Reading a nanobody interface on a deazaflavin-dependent oxidoreductase

The surface this nanobody covers consists of neighbouring strands and their flanking loops, running into the target's C-terminal tail. It mixes small and hydrophobic side chains with polar groups and arginines. The target is a nitroreductase family deazaflavin-dependent oxidoreductase from a Chloroflexota bacterium. Every structure and binding effect described here comes from prediction, and none has been measured.

Target sequence: MALPTAAYRLIGRLSTSRFDRRLHPLLYRLTGGRGIVGRVLGCEMVLLTTTGRASGKSRSVTLFAFPVDGGSVPGSWAVIGSRGGSKIIPGWYRNLVASPRATVQHRDRSFAARAREVSGEEYEGIFERAAHAYPGYRLYRAESPVHVPIVVLEPVGQSSVP

Starting nanobody: QVQLQESGGGLVQAGGSLRLSCAASRSISIFAFLNWYRQPPGMQRELVATIYSDGGTYYADSVKGRFTISRDRARNTVYLQMNSLKPEDTGVYYCNAERYDGSGGKEYDYWGQGTQVTVSS

Structure prediction before any mutation:
Amino acid sequence: MALPTAAYRLIGRLSTSRFDRRLHPLLYRLTGGRGIVGRVLGCEMVLLTTTGRASGKSRSVTLFAFPVDGGSVPGSWAVIGSRGGSKIIPGWYRNLVASPRATVQHRDRSFAARAREVSGEEYEGIFERAAHAYPGYRLYRAESPVHVPIVVLEPVGQSSVP
Amino acid sequence: QVQLQESGGGLVQAGGSLRLSCAASRSISIFAFLNWYRQPPGMQRELVATIYSDGGTYYADSVKGRFTISRDRARNTVYLQMNSLKPEDTGVYYCNAERYDGSGGKEYDYWGQGTQVTVSS
Repeated sequence: MALPTAAYRLIGRLSTSRFDRRLHPLLYRLTGGRGIVGRVLGCEMVLLTTTGRASGKSRSVTLFAFPVDGGSVPGSWAVIGSRGGSKIIPGWYRNLVASPRATVQHRDRSFAARAREVSGEEYEGIFERAAHAYPGYRLYRAESPVHVPIVVLEPVGQSSVP
Repeated sequence: QVQLQESGGGLVQAGGSLRLSCAASRSISIFAFLNWYRQPPGMQRELVATIYSDGGTYYADSVKGRFTISRDRARNTVYLQMNSLKPEDTGVYYCNAERYDGSGGKEYDYWGQGTQVTVSS
């Protein structure tokens, strides 16, 4: 879905609001990622839970996530630290650098994951697939004063079902 | 509930070695992450090492090459072998285990009480 540049800027700004950052993860968790909280603008969403490096407490965020097949652990997802075009390095990324482990919820299933930052050809391949699905990433990266990281979340063999 | 008990801390001279143990009251196979943290005097707690459920490991840059995390599932115990110790390694070392319940996003996070490691120059 291609939108005007101004729409991608607005979406980027809305995705960084404190209210949206708190509400979306709660709704995602409560609904099991069903409905409009689990797929936004045609992109799959995950609930990523990381450990705060200063606090040691869990922190959760909802992110666009892109499947990563071939050359990675099956069931892996890529997430992108563009922060909707803002200059701020995302807290979840800083958390993963300090502690490369996370819990990922995709829809009604969750798994423990190892975080792996990607570079080179792997980075570009994932970025191009993500930007094809959500063209706003091209805008955010072009305007970012810092490198936009991509992290692959690889399952470590845990998938809990009640 | 799961209880974690650290042991093996003590006073050691720089260049020496210690092996920390963390005994769990339940099977350690249920945890996605088994971690060692340390808290240096007057500083924030920091991650030292992780062993993932699939056996992969992670080490902080400050300890890489000197420390080794391992586990013994039969004894429900996690180890931290610490070699070539430096005064900067001084602190309270904590064992930490994480499990998640995928329904509803529950997280289980268990901590030991800590064991003191002091490295003298």

Residues are numbered sequentially along each chain, not by an antibody scheme. Every substitution is in the binder, and each round is compared with the baseline, the best design up to that point.

In round 1, what happens when Ser53→Ala in CDR2 and Tyr100→Phe in CDR3 remove two hydroxyls? Ser53 hydrogen-bonds to the backbone of target Val156. Tyr100 lies against target Thr103, Ser110, Phe111 and Gln158 and hydrogen-bonds to the Ser110 backbone.

Result: Predicted affinity rises, and both substitutions enter the baseline. Ala53 rests on Val156, while Phe100 touches target Thr103, Ser110, Phe111 and Ala112, its backbone bonding to Gln158. Nonpolar contact may suit these spots, though neither change can be credited alone.

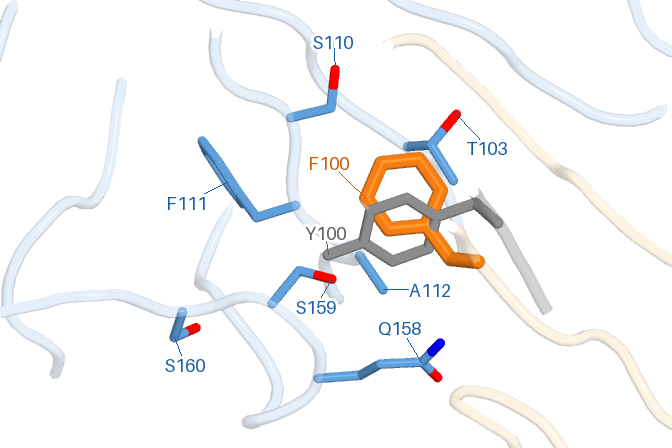
Tyr100→Phe near target Thr103, Ser110, Phe111 and Gln158, with the old side chain gray, the new one orange and target residues blue. These views use one predicted model apiece and draw its polar contacts as dashes; the text goes by what most predictions agree on, which may be fewer bonds.

What does adding a hydroxyl with Phe33→Tyr do in round 2? This CDR1 ring sits against target Arg101, Ala102, Ala112 and Ala113.

Result: The variant is inferior by the score and is set aside. Tyr33 hydrogen-bonds to the backbones of Ala102 and Ala113, but binder Tyr52 loses target Arg101 and binder Phe100 loses target Phe111. Accommodating the hydroxyl seems to cost packing elsewhere.

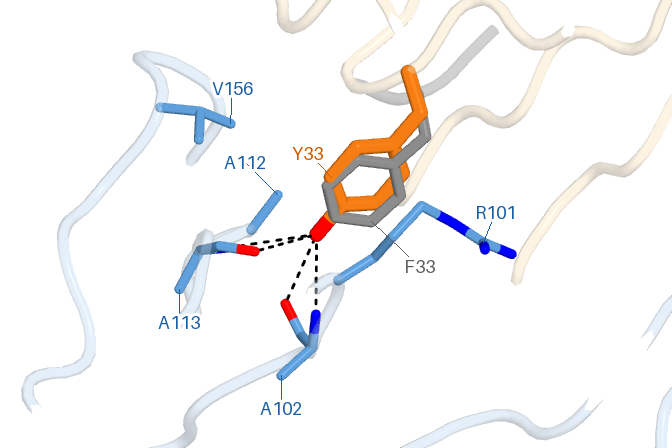
Phe33→Tyr beside target Arg101, Ala102, Ala112 and Ala113.

How does Phe100→Trp fare in round 3? It enlarges the ring that contacts target Thr103, Ser110, Phe111 and Ala112.

Result: Predicted affinity falls sharply, so Phe100 stays. No reliable binding arrangement emerges, perhaps because the double ring is too bulky here.

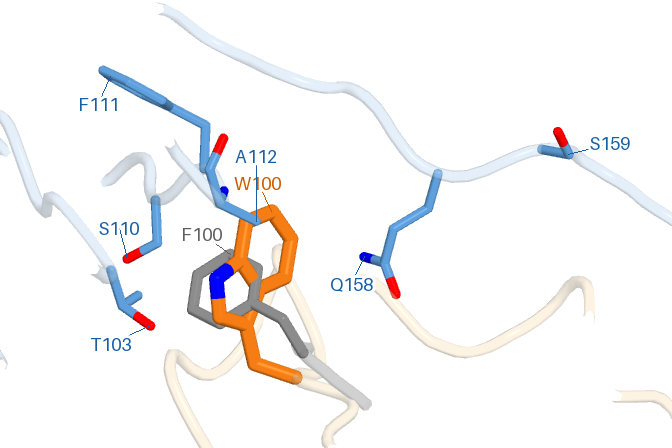
Phe100→Trp with target Thr103, Ser110, Phe111 and Ala112.

Round 4 asks the same of Phe33→Trp: what does a larger ring do against target Arg101, Ala102, Ala112 and Ala113?

Result: The design is far inferior by the score and is dropped. It cannot be placed on the target with confidence, which may reflect limited room against the strands.

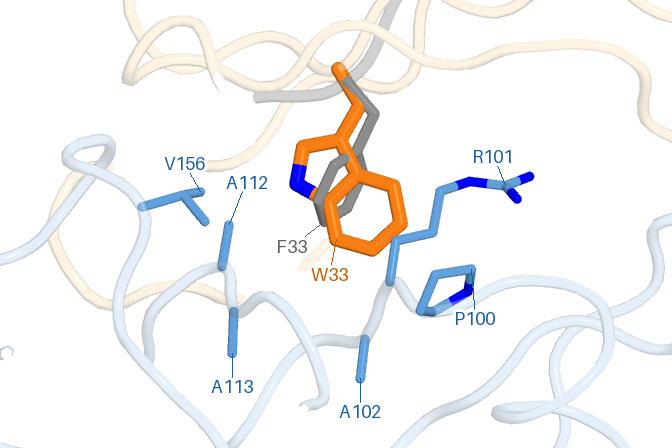
Phe33→Trp, laid onto the earlier design's pose, near target Arg101, Ala102, Ala112 and Ala113.

What follows in round 5 from Phe100→Leu? A branched aliphatic chain replaces the ring on target Thr103, Ser110, Phe111 and Ala112.

Result: Predicted affinity is higher, and Leu100 joins the baseline. It meets Thr103, Ser110, Phe111 and Gln158 of the target, although the backbone bond to Gln158 is gone. The patch apparently suits a compact hydrophobe and needs no aromatic ring.

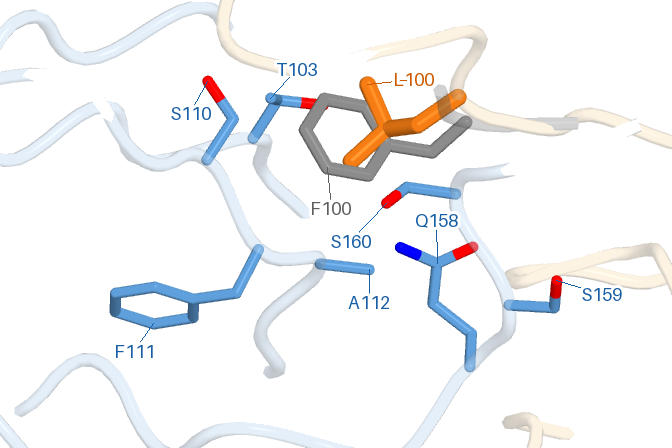
Phe100→Leu among target Thr103, Ser110, Phe111 and Gln158.

In round 6, how does Ala32→Met affect CDR1? The alanine's methyl group touches target Gln158.

Result: Predicted affinity is much lower, and Ala32 remains. The modelled complex becomes uncertain, so crowding by the longer chain is only a plausible explanation.

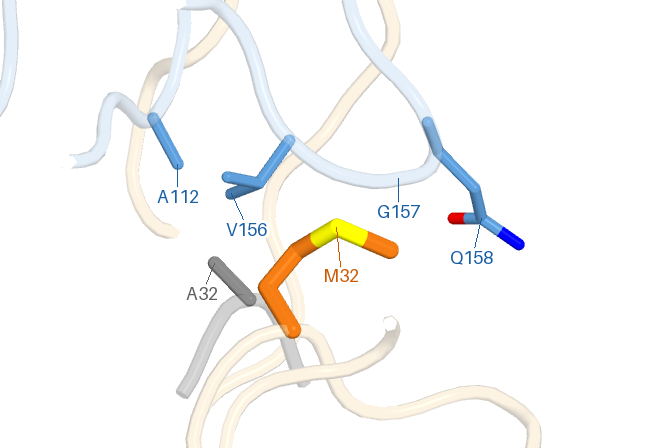
Ala32→Met near target Ala112, Val156 and Gln158.

What about Glu107→Leu in round 7? This CDR3 glutamate hydrogen-bonds to target Ser58 and Thr103 and also leans on Thr103.

Result: The variant is superior by the score and becomes the baseline. Leu107 keeps only the packing on Thr103. Those hydrogen bonds may not have repaid the cost of drawing a charged group partly out of water.

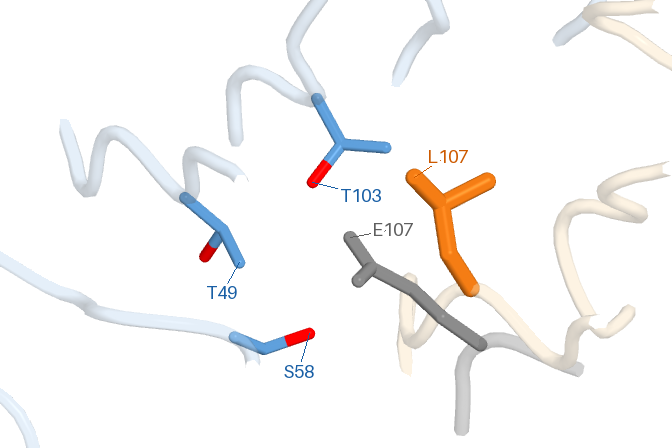
Glu107→Leu with target Thr49, Ser58 and Thr103.

Round 8 removes another charge, so what does Asp54→Thr bring? In CDR2, Asp54 forms a salt bridge with target Arg114, touches Val156 and shares a backbone-to-backbone hydrogen bond with it.

Result: Predicted affinity falls steeply, and Asp54 is retained. Thr54 still touches Val156 but makes neither polar link. Binder Leu100 gains a backbone bond to target Gln158, while binder Tyr52 and Leu107 lose target Arg101 and Thr103, respectively. Unlike Glu107, this acid has an opposite charge as its partner and probably anchors its loop.

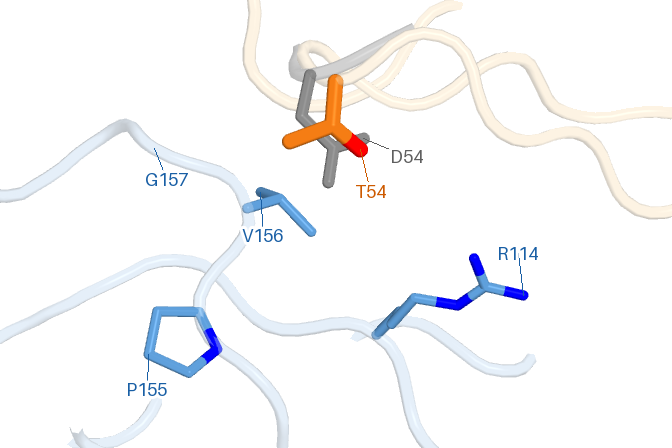
Asp54→Thr beside target Arg114 and Val156.

What does Ala32→Glu do in round 9, placing an acid where alanine meets target Gln158?

Result: Predicted affinity is lower, leaving the baseline as it is. Glu32 contacts target Ala112 instead and finds no salt bridge. As with methionine, length may be the difficulty.

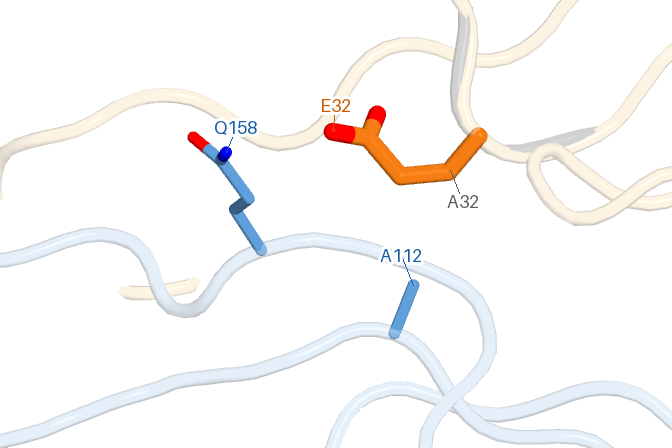
Ala32→Glu with target Ala112 and Gln158.

In round 10, what is the effect of Phe31→Met? This CDR1 ring only grazes target Gln158.

Result: By the score the variant is far inferior, and it is discarded. No dependable pose is found. Target contacts do not explain this; Phe31 might help shape its own loop.

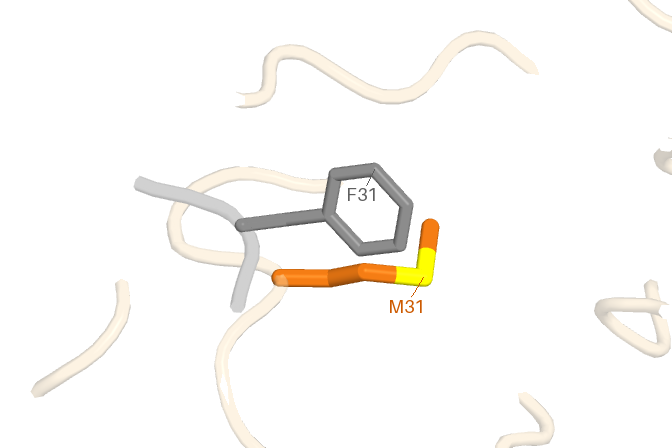
Phe31→Met, laid onto the earlier design's pose, with no target residue close enough to draw.

How does the small, polar Leu100→Ser compare in round 11? In the current baseline, Leu100 lies against target Thr103, Phe111, Gln158 and Ser159.

Result: There is a large fall in predicted affinity, so leucine stays. Ser100 offers just a hydrogen bond to target Ser160, apparently a poor exchange for the lost packing.

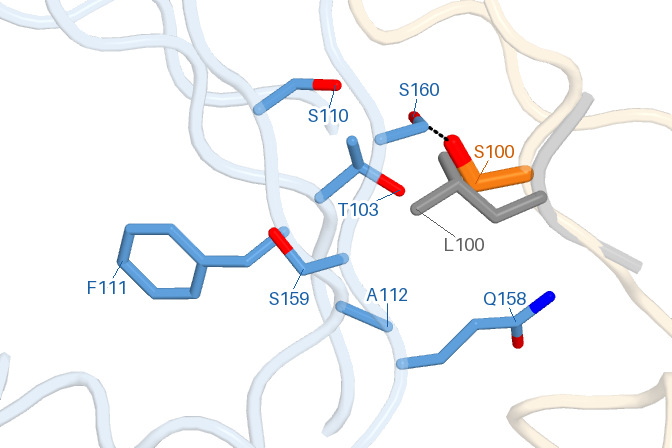
Leu100→Ser near target Thr103, Phe111, Gln158 and Ser160.

What happens with Phe33→Met in round 12? A flexible hydrophobe replaces the ring on target Arg101, Ala102, Ala112 and Ala113.

Result: Predicted affinity is far lower, with no trustworthy pose, and Phe33 is kept. Together with tyrosine and tryptophan, this suggests that the site favors phenylalanine's particular flat shape and size.

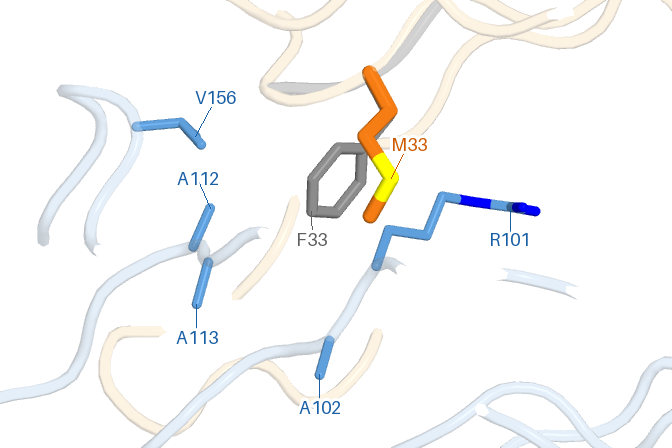
Phe33→Met, laid onto the earlier design's pose, by target Arg101, Ala102, Ala112 and Ala113.

Round 13 pairs Asn35→Trp with Leu100→Lys, so how do added bulk and charge combine? Asn35 in CDR1 brushes target Arg101, and Leu100 contacts target Thr103, Phe111, Gln158 and Ser159.

Result: The pair is much inferior by the score, and neither is adopted. The nanobody binds differently in the model, with Trp35 on target Arg94 and Lys100 lacking a consistent partner. Either substitution could have displaced it.

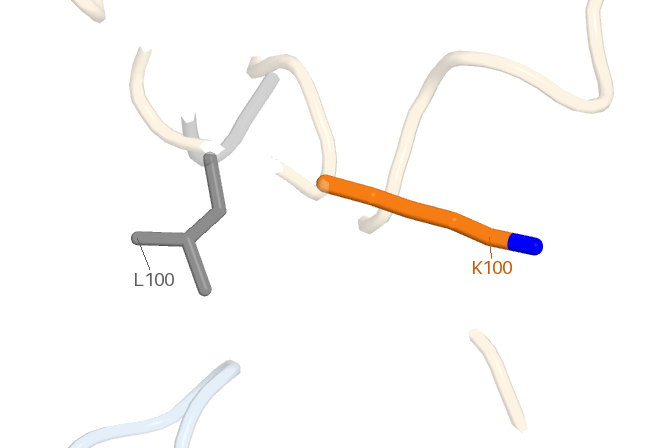
Leu100→Lys, with the old binder laid onto the new pose and no target residue close enough to draw.

What comes of combining Phe31→Ala and Phe33→Tyr in round 14? Phe31 has only marginal contact with target Gln158, whereas Phe33 sits on target Arg101, Ala102, Ala112 and Ala113.

Result: Predicted affinity falls a long way, and both phenylalanines remain. The complex is no longer confidently modelled. Tyr33 alone was less damaging, hinting that losing Phe31 adds harm, although that comparison used an earlier baseline.

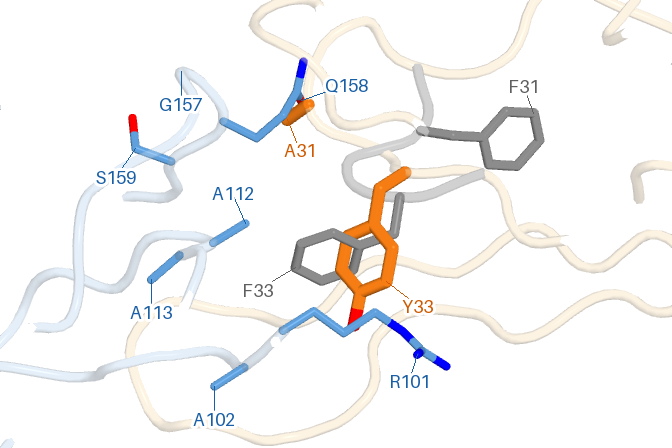
Phe31→Ala and Phe33→Tyr, laid onto the earlier design's pose, near target Arg101, Ala102, Ala112, Ala113 and Gln158.

In round 15, what does Ala32→Ser change by adding a hydroxyl next to target Gln158?

Result: Predicted affinity is about the same, and the baseline keeps alanine. Ser32 preserves the Gln158 contact. Binder Gly102 gains a backbone-to-backbone bond with target Val161, while binder Leu107 loses target Thr103. Small size seems to matter more than polarity here.

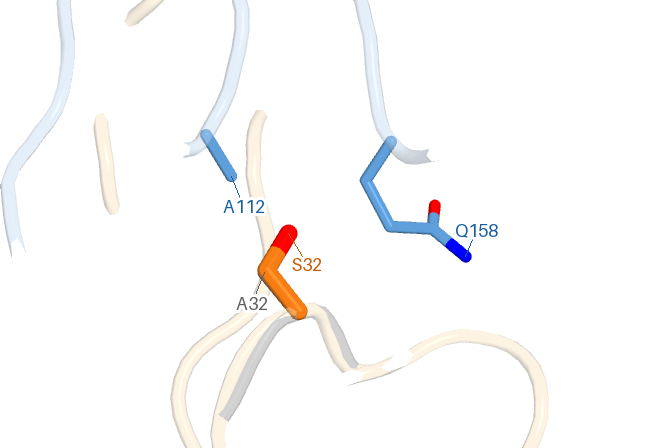
Ala32→Ser with target Ala112 and Gln158.

What does Ser29→Asp do in round 16? This CDR1 serine lies at the rim, scarcely reaching target Gln158.

Result: Predicted affinity rises, and Asp29 is carried forward. Its backbone hydrogen-bonds to Gln158, while binder Leu100 and Leu107 both lose target Thr103. The carboxylate has no evident partner, so the benefit may come indirectly through loop shape.

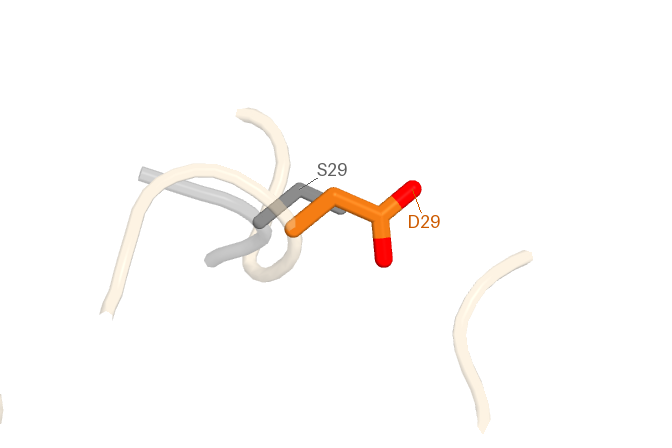
Ser29→Asp, with no target residue close enough to draw.

The best design overall carries Ser29→Asp, Ser53→Ala, Tyr100→Leu and Glu107→Leu. It is far superior to the start by the score, and its interface is confidently predicted.

Final nanobody: QVQLQESGGGLVQAGGSLRLSCAASRSIDIFAFLNWYRQPPGMQRELVATIYADGGTYYADSVKGRFTISRDRARNTVYLQMNSLKPEDTGVYYCNAERLDGSGGKLYDYWGQGTQVTVSS

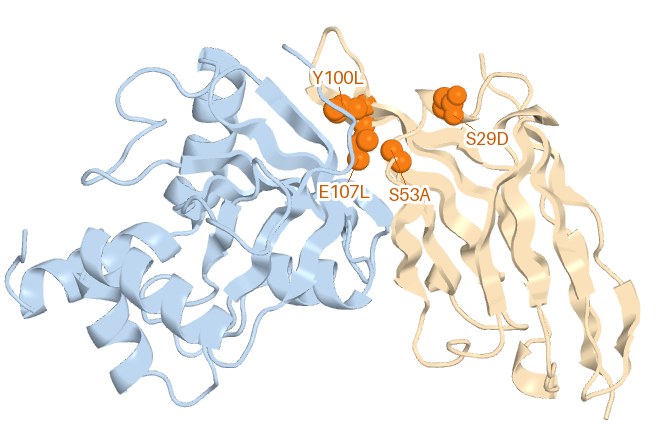
The whole final complex, with the target pale blue, the binder pale orange and side chains that differ from the start as orange spheres.

For this target, the predictions favor a binder with phenylalanine at 33 against target Arg101, Ala112 and Ala113, aspartate at 54 paired with target Arg114, and a compact hydrophobe at 100, where leucine ends up against target Phe111, Ser159 and Ser160. Binder Tyr37 and Glu98 engage target Arg101, Tyr52 and Tyr58 meet target Pro100, and Leu47 covers target Ser99, though none of these was varied.

Near target Val156 and Gln158, the predictions favor a small residue at binder position 32, retention of Phe31 and aspartate at 29, and they accommodate alanine at 53. Leucine is preferred to glutamate at 107. They argue against tryptophan at 33 or 100, tyrosine or methionine at 33, long side chains at 32, breaking the Arg114 salt bridge, and trading the packing at 100 for a lone hydrogen bond.